Q: The target is a DUF2175 domain-containing protein from Thermoproteus: MKKWVCYVCGKDIVEGQMFTFTNKGPVHQACLQRAIAPKLYQSATDAALFELLSLANEGIVKIKSLEELIADEEAKRLAAEFRKSLEGFAARLTNKLVERIGA

The starting nanobody, numbered sequentially, is: QVQLQESGGGLVQAGGSLRLSCAASGHTFSNYAMGWFRQAPGKEREFVGAINYNGGYTSYADSVKDRFTISRDNAKNTVYLEMNNLKPEDTAVYYCAAVEGGRFYEDDEDEYDYWGQGTQVTVSS

In silico complex, binder last:
Amino acid sequence: MKKWVCYVCGKDIVEGQMFTFTNKGPVHQACLQRAIAPKLYQSATDAALFELLSLANEGIVKIKSLEELIADEEAKRLAAEFRKSLEGFAARLTNKLVERIGA
Amino acid sequence: QVQLQESGGGLVQAGGSLRLSCAASGHTFSNYAMGWFRQAPGKEREFVGAINYNGGYTSYADSVKDRFTISRDNAKNTVYLEMNNLKPEDTAVYYCAAVEGGRFYEDDEDEYDYWGQGTQVTVSS
């Protein structure tokens, strides 16, 4: 499994951790939150966008663990479709935050 | 809906270089992770490399690491595969592929939703 290095803390990002990719690099969700916290406190929109990103990341991690338990191939494909959809939304939400606040 | 078209394939002597392009049309390119795959005659399609949607983070198959470089130009909706020090075993049809977001499974062809038609690369000895 490939892993990334968080641009904030310098430690590995591995499967099962919540993270995203910004213009500055891969970043743990908690590290990103800490880095942009002052801007989140100043804008309800940016705080909401970060919460939506957080929700998508929680789903991504959970669905992947569930995919590995599902034996029915059609159901497994449906779960994978859902996870990939959330990965797409996480990318869109991240890019919107980067556009708005320079993350 | 994304449509992908590869270009830049051809015949090249061993040790040479070639750059492939993959032009994307449709949805916002900057949200898409892009992958390159290849299929040699009589072999299964294999992962070559990938680039994340934000453009700075790449991965490569061990067989091509340090010889191939992937880059992207989001303003032109294009991803590139720069191939250097080509070997006869690099002979294959090269495909680009796309998925919105993309994370840890870049080497699994089933993770990609959109595929180009492929471009032939032939490396002569």

A: All structures and binding outcomes here come from computation, and none is measured.

Q: What does the first trial, N31D in CDR1, do?

A: N31 rests against the target's R92 and hydrogen-bonds to its N95. The edit is strongly disfavored by the calculation, with no reliable pose. Aspartate might seem to suit a nearby arginine, but losing the amide's hydrogen-bond donor may matter more in this sequence.

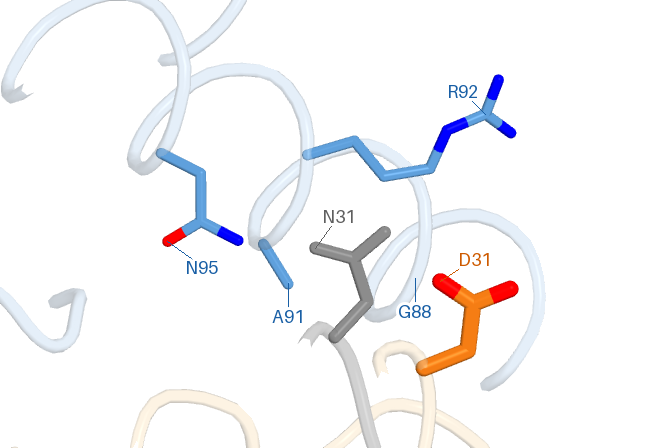
N31D beside target R92 and N95, with old side chains gray, new ones orange and target residues blue. In every panel, a dashed line is a polar contact in that particular model; a bond that most other predictions lack is treated as absent in the text.

Q: How about N54T+G101L+Y105R+D110S?

A: In CDR2, N54 contacts target F21 and T22. In CDR3, Y105 touches target E15, K64 and R83, while G101 and D110 only graze the target. Predicted affinity is much lower, and the placement is uncertain. Arginine near K64 and R83 could be repelled, though no edit is isolated.

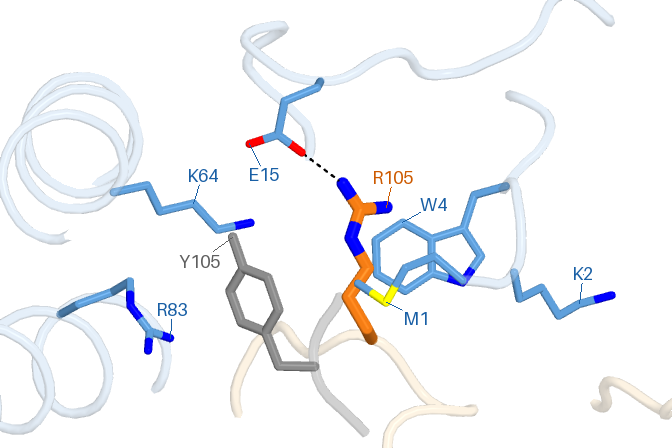
Y105R with target E15, K64 and R83.

Q: And S30Q+Y53F+Y57H+F104I?

A: S30's backbone bonds to target N95, and Y53 hydrogen-bonds to target T20 and F21. Y57 lies against the target's W4 and P26, and F104 against its W4, V14 and F19. The variant is predicted to bind far more weakly, without a dependable pose. Removing a hydroxyl and shrinking two aromatic side chains plausibly costs both hydrogen bonding and packing.

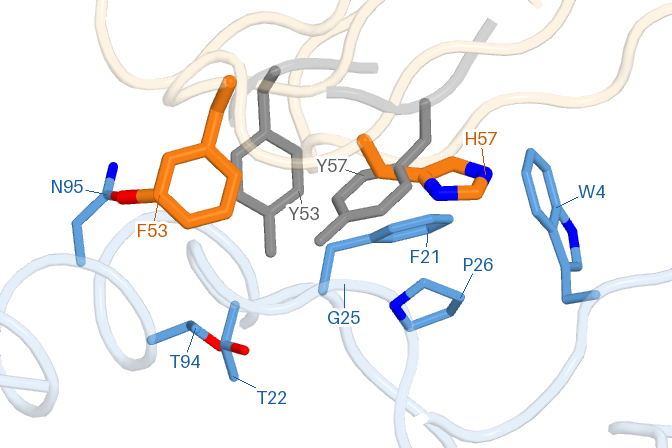
Y57H and Y53F near target W4, F21 and P26.

Q: What comes of Y53K+G101F+R103K+E106S?

A: Besides Y53 and G101, this alters R103, which hydrogen-bonds to target N57 and the F19 backbone, and E106, which touches target K2. The calculation disfavors it heavily and settles on no clear arrangement. Lysine probably replaces neither tyrosine's flat ring nor arginine's branched hydrogen-bonding tip well.

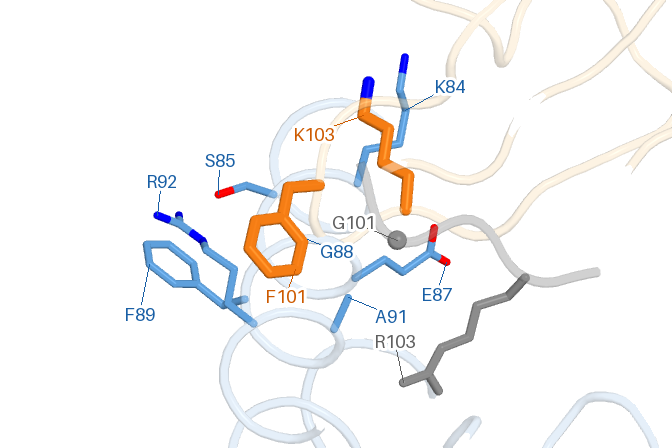
R103K and G101F, overlaid on the incumbent's pose, near target E87, G88 and A91.

Q: What about G101P+R103Y+F104L+D110E?

A: R103 and F104 both lean on target F19; G101 and D110 make only glancing contact. This design is predicted to bind much worse, and its pose is unresolved. Proline may restrict CDR3's shape, or leucine may cover too little surface.

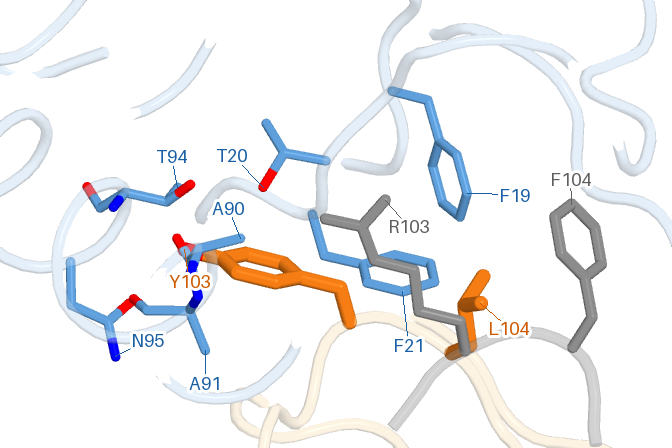
R103Y and F104L, overlaid on the incumbent's pose, near target F19, T20 and F21.

Q: How does N52W+Y57L+G102Y+F104M fare?

A: N52 touches target F21, and G102 brushes target F21 and E87. Y57 and F104 both contact target W4. Predicted affinity is lower. W52 and L57 now meet the target's W4 and F21, Y102 covers its F19 to F21 and A90, and M104 keeps its V14, E15 and F19. However, Y57's hydrogen bonds disappear and binder R103 loses hold of target F19, suggesting that the new bulk displaces useful contacts.

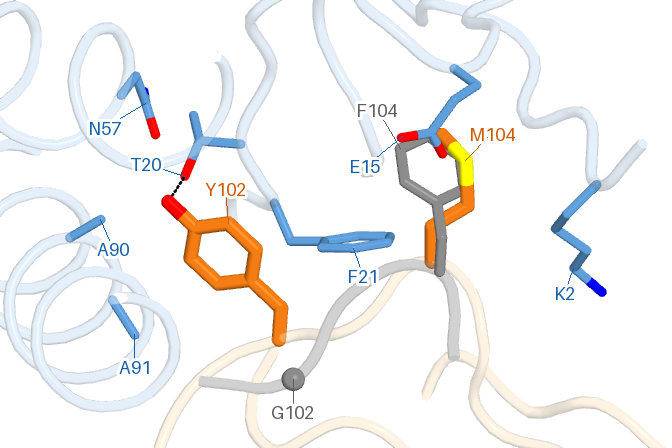
F104M and G102Y with target E15, T20, F21 and A90.

Q: What happens with N31D+E100Q+R103Y+F104Y?

A: N31 contacts target R92 and N95, E100 forms a salt bridge with that R92, and R103 and F104 flank target F19. The combination is predicted to bind better and becomes the incumbent, with all four edits carried forward.

D31 still touches R92, while Q100 gives up the bridge. Y103 spreads over the target's F19 to F21, I60 and E87, hydrogen-bonding to T20 and E87. Y104 shifts to the target's F19, I60 and K64, and binder G102 gains a backbone bond to E87. This repacking may explain the gain, but no single edit can be credited. N31D was strongly disfavored alone, so context evidently matters.

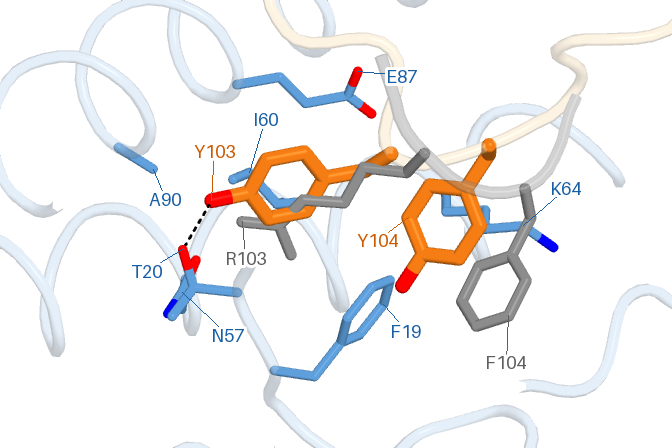
R103Y and F104Y with target F19, T20, I60, K64 and E87.

Q: What does N52T do on that background?

A: N52 sits against target F21. With threonine, the design is predicted to bind far more weakly and has no trustworthy pose. That modest contact hardly explains it; asparagine may also help shape CDR2.

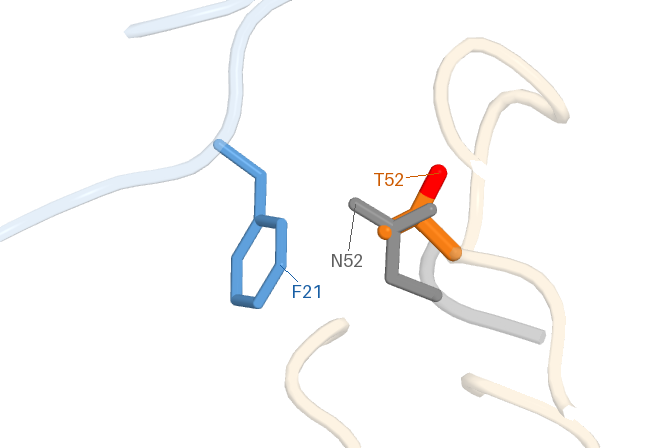
N52T beside target F21.

Q: And D108E?

A: D108, in CDR3, has no consistent contact with the target. Predicted affinity is nevertheless much lower, and the pose becomes uncertain. The contacts offer no explanation, though the longer side chain might disturb the loop.

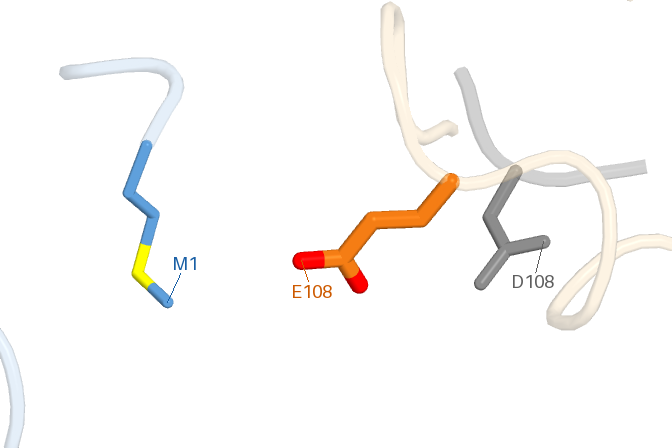
D108E near target M1.

Q: What about the reversion Y103R?

A: Y103 covers target F19 to F21, I60 and E87. Predicted affinity is about the same, so the incumbent keeps tyrosine. Arginine recovers its bonds to target N57 and the F19 backbone while retaining the backbone bond to E87. Both side chains apparently serve, so R103Y alone is unlikely to explain the earlier gain.

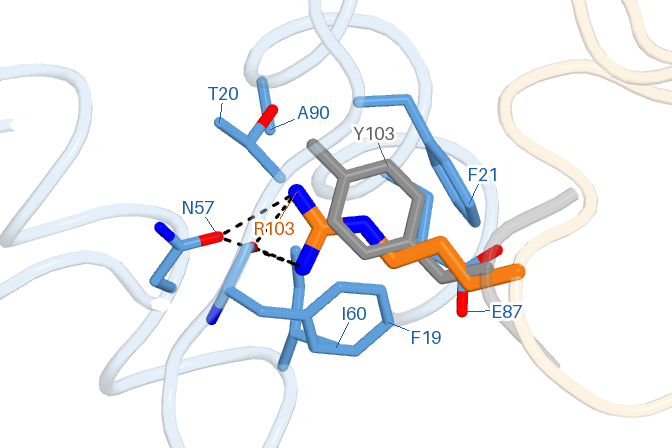
Y103R with target F19, T20, N57 and E87.

Q: How does Y105G turn out?

A: Y105 lies along target K64 and R83. Glycine is strongly disfavored by the calculation, leaving no convincing pose. It removes the ring that packs against those long side chains and probably loosens CDR3.

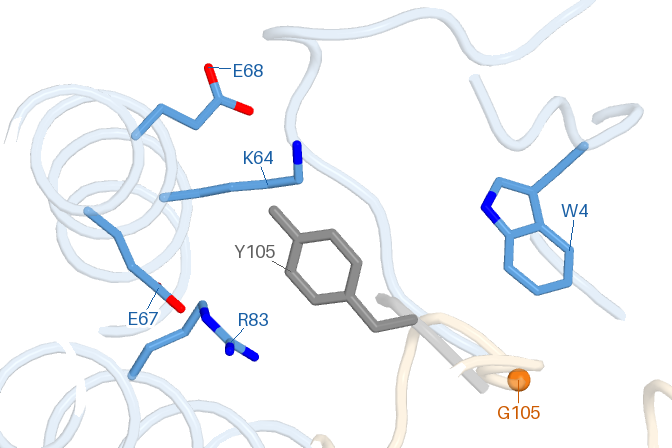
Y105G, overlaid on the incumbent's pose, near target K64 and R83.

Q: What of N52S+V99S+Y103W+Y105D?

A: N52 touches target F21, V99 target K84, Y103 the target's F19 to F21 stretch, and Y105 target K64 and R83. The result is predicted to bind much worse. S52 keeps F21 and S99 hydrogen-bonds to K84, but W103 retains only F21, and D105 moves to target M1 and K2. Binder G102's bond to target E87 and binder E111's bridge to target R83 also vanish, suggesting that CDR3 slips off the helical surface.

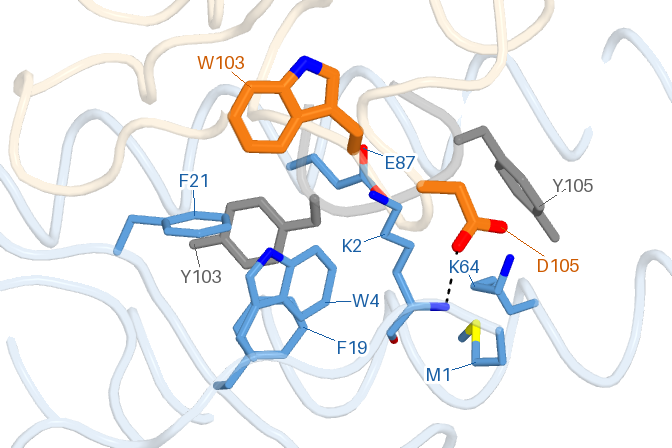
Y103W and Y105D with target M1, K2, F21 and K64.

Q: And N54D+Y57A+S59K+E106D?

A: N54 bonds to the target backbone at F21 and T22, and Y57 rests on target W4, F21 and P26. S59 skims target K2, with which E106 forms a salt bridge. Predicted affinity is far lower, with no secure placement. Aspartate cannot donate hydrogen bonds as asparagine does, and alanine would uncover the aromatic patch; either could contribute.

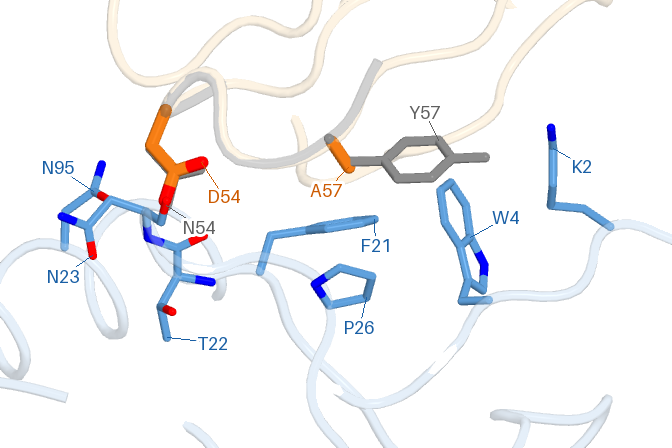
Y57A and N54D, overlaid on the incumbent's pose, near target W4, F21, T22 and P26.

Q: What does G102I do?

A: G102's backbone hydrogen-bonds to target E87. The calculation sharply disfavors isoleucine and finds no firm pose. A branched side chain may not fit here, or the loop may need glycine's backbone freedom.

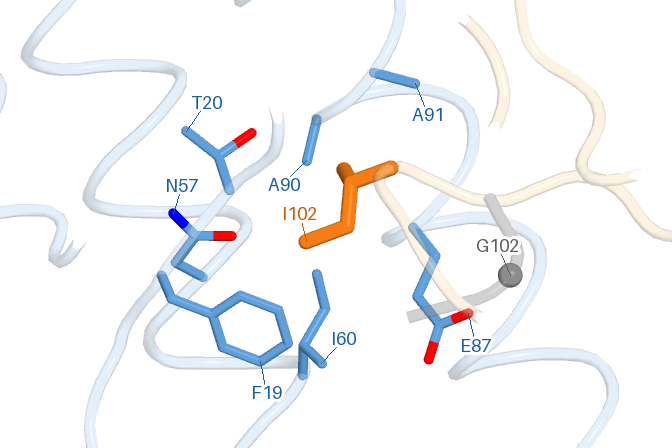
G102I, overlaid on the incumbent's pose, near target E87, A90 and A91.

Q: How about E106I?

A: E106 makes the salt bridge to target K2. The variant is predicted to bind more tightly and becomes the incumbent. I106 has no lasting target contact, but binder Y103 gains a hydrogen bond to the target's A91 backbone. The benefit seems indirect, perhaps from letting CDR3 settle closer to that helix.

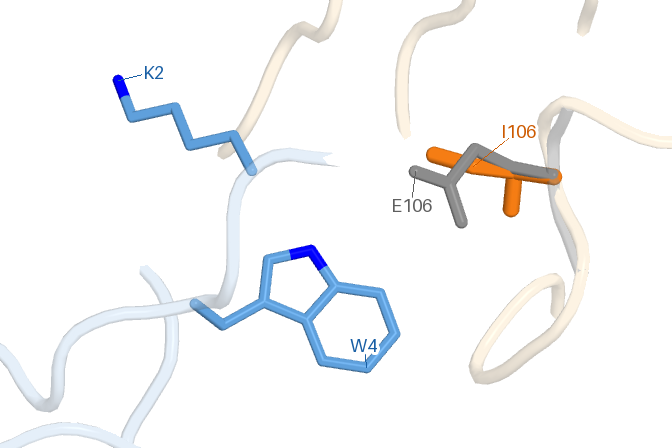
E106I near target K2 and W4.

Q: And Y53L+Y103I+Y104D+D107F?

A: Y53 and Y103 both hydrogen-bond to target T20 and lie on target F21. Y104 contacts target F19, I60 and K64, while D107 just reaches target M1. This variant is predicted to bind much more weakly, with its pose in doubt. Removing three tyrosines probably strips the center of the interface, though the edits cannot be separated.

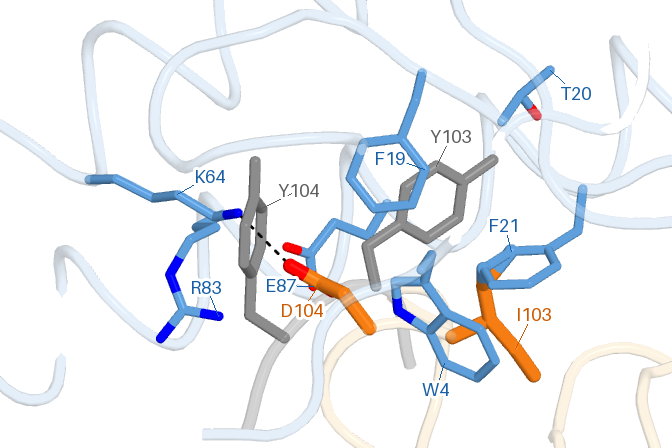
Y103I and Y104D with target F19, T20, F21 and K64.

Q: Which design is best overall?

A: The one carrying N31D+E100Q+R103Y+F104Y+E106I, which is predicted to bind far better than the start and has a confidently modelled interface: QVQLQESGGGLVQAGGSLRLSCAASGHTFSDYAMGWFRQAPGKEREFVGAINYNGGYTSYADSVKDRFTISRDNAKNTVYLEMNNLKPEDTAVYYCAAVQGGYYYIDDEDEYDYWGQGTQVTVSS

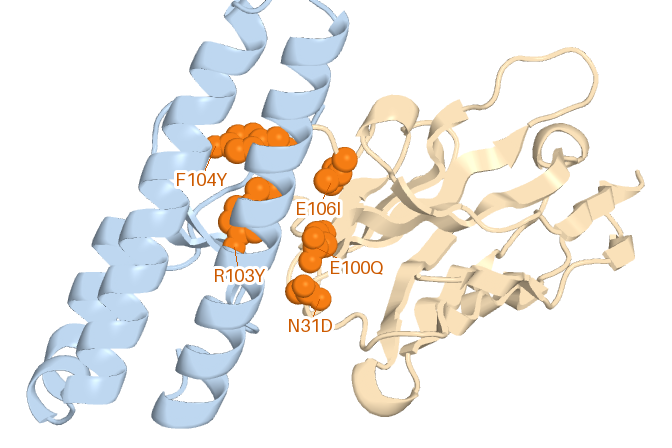
The final complex, target pale blue and binder pale orange, with side chains that differ from the start as orange spheres.

Q: What does this target want from a binder?

A: The predictions favor aromatic, hydrogen-bonding side chains around the target's F19 to F21 strand and adjoining helices. In CDR2, Y53 and Y57 supply rings against target F21 and W4, while N54 bonds to the target backbone. In CDR3, tyrosine or arginine suits position 103, Y104 covers target F19 and I60, and Y105 lies along target K64 and R83. Acidic E111 and D113 pair with target R83 and K84, although no trial edits them.

The predictions also favor keeping N52, G102 and D108. Avoid bulk at 102, losing the ring at 105, and assuming that a conservative edit is safe. Nor does every salt bridge need preserving: the best design does without those to target K2 and R92.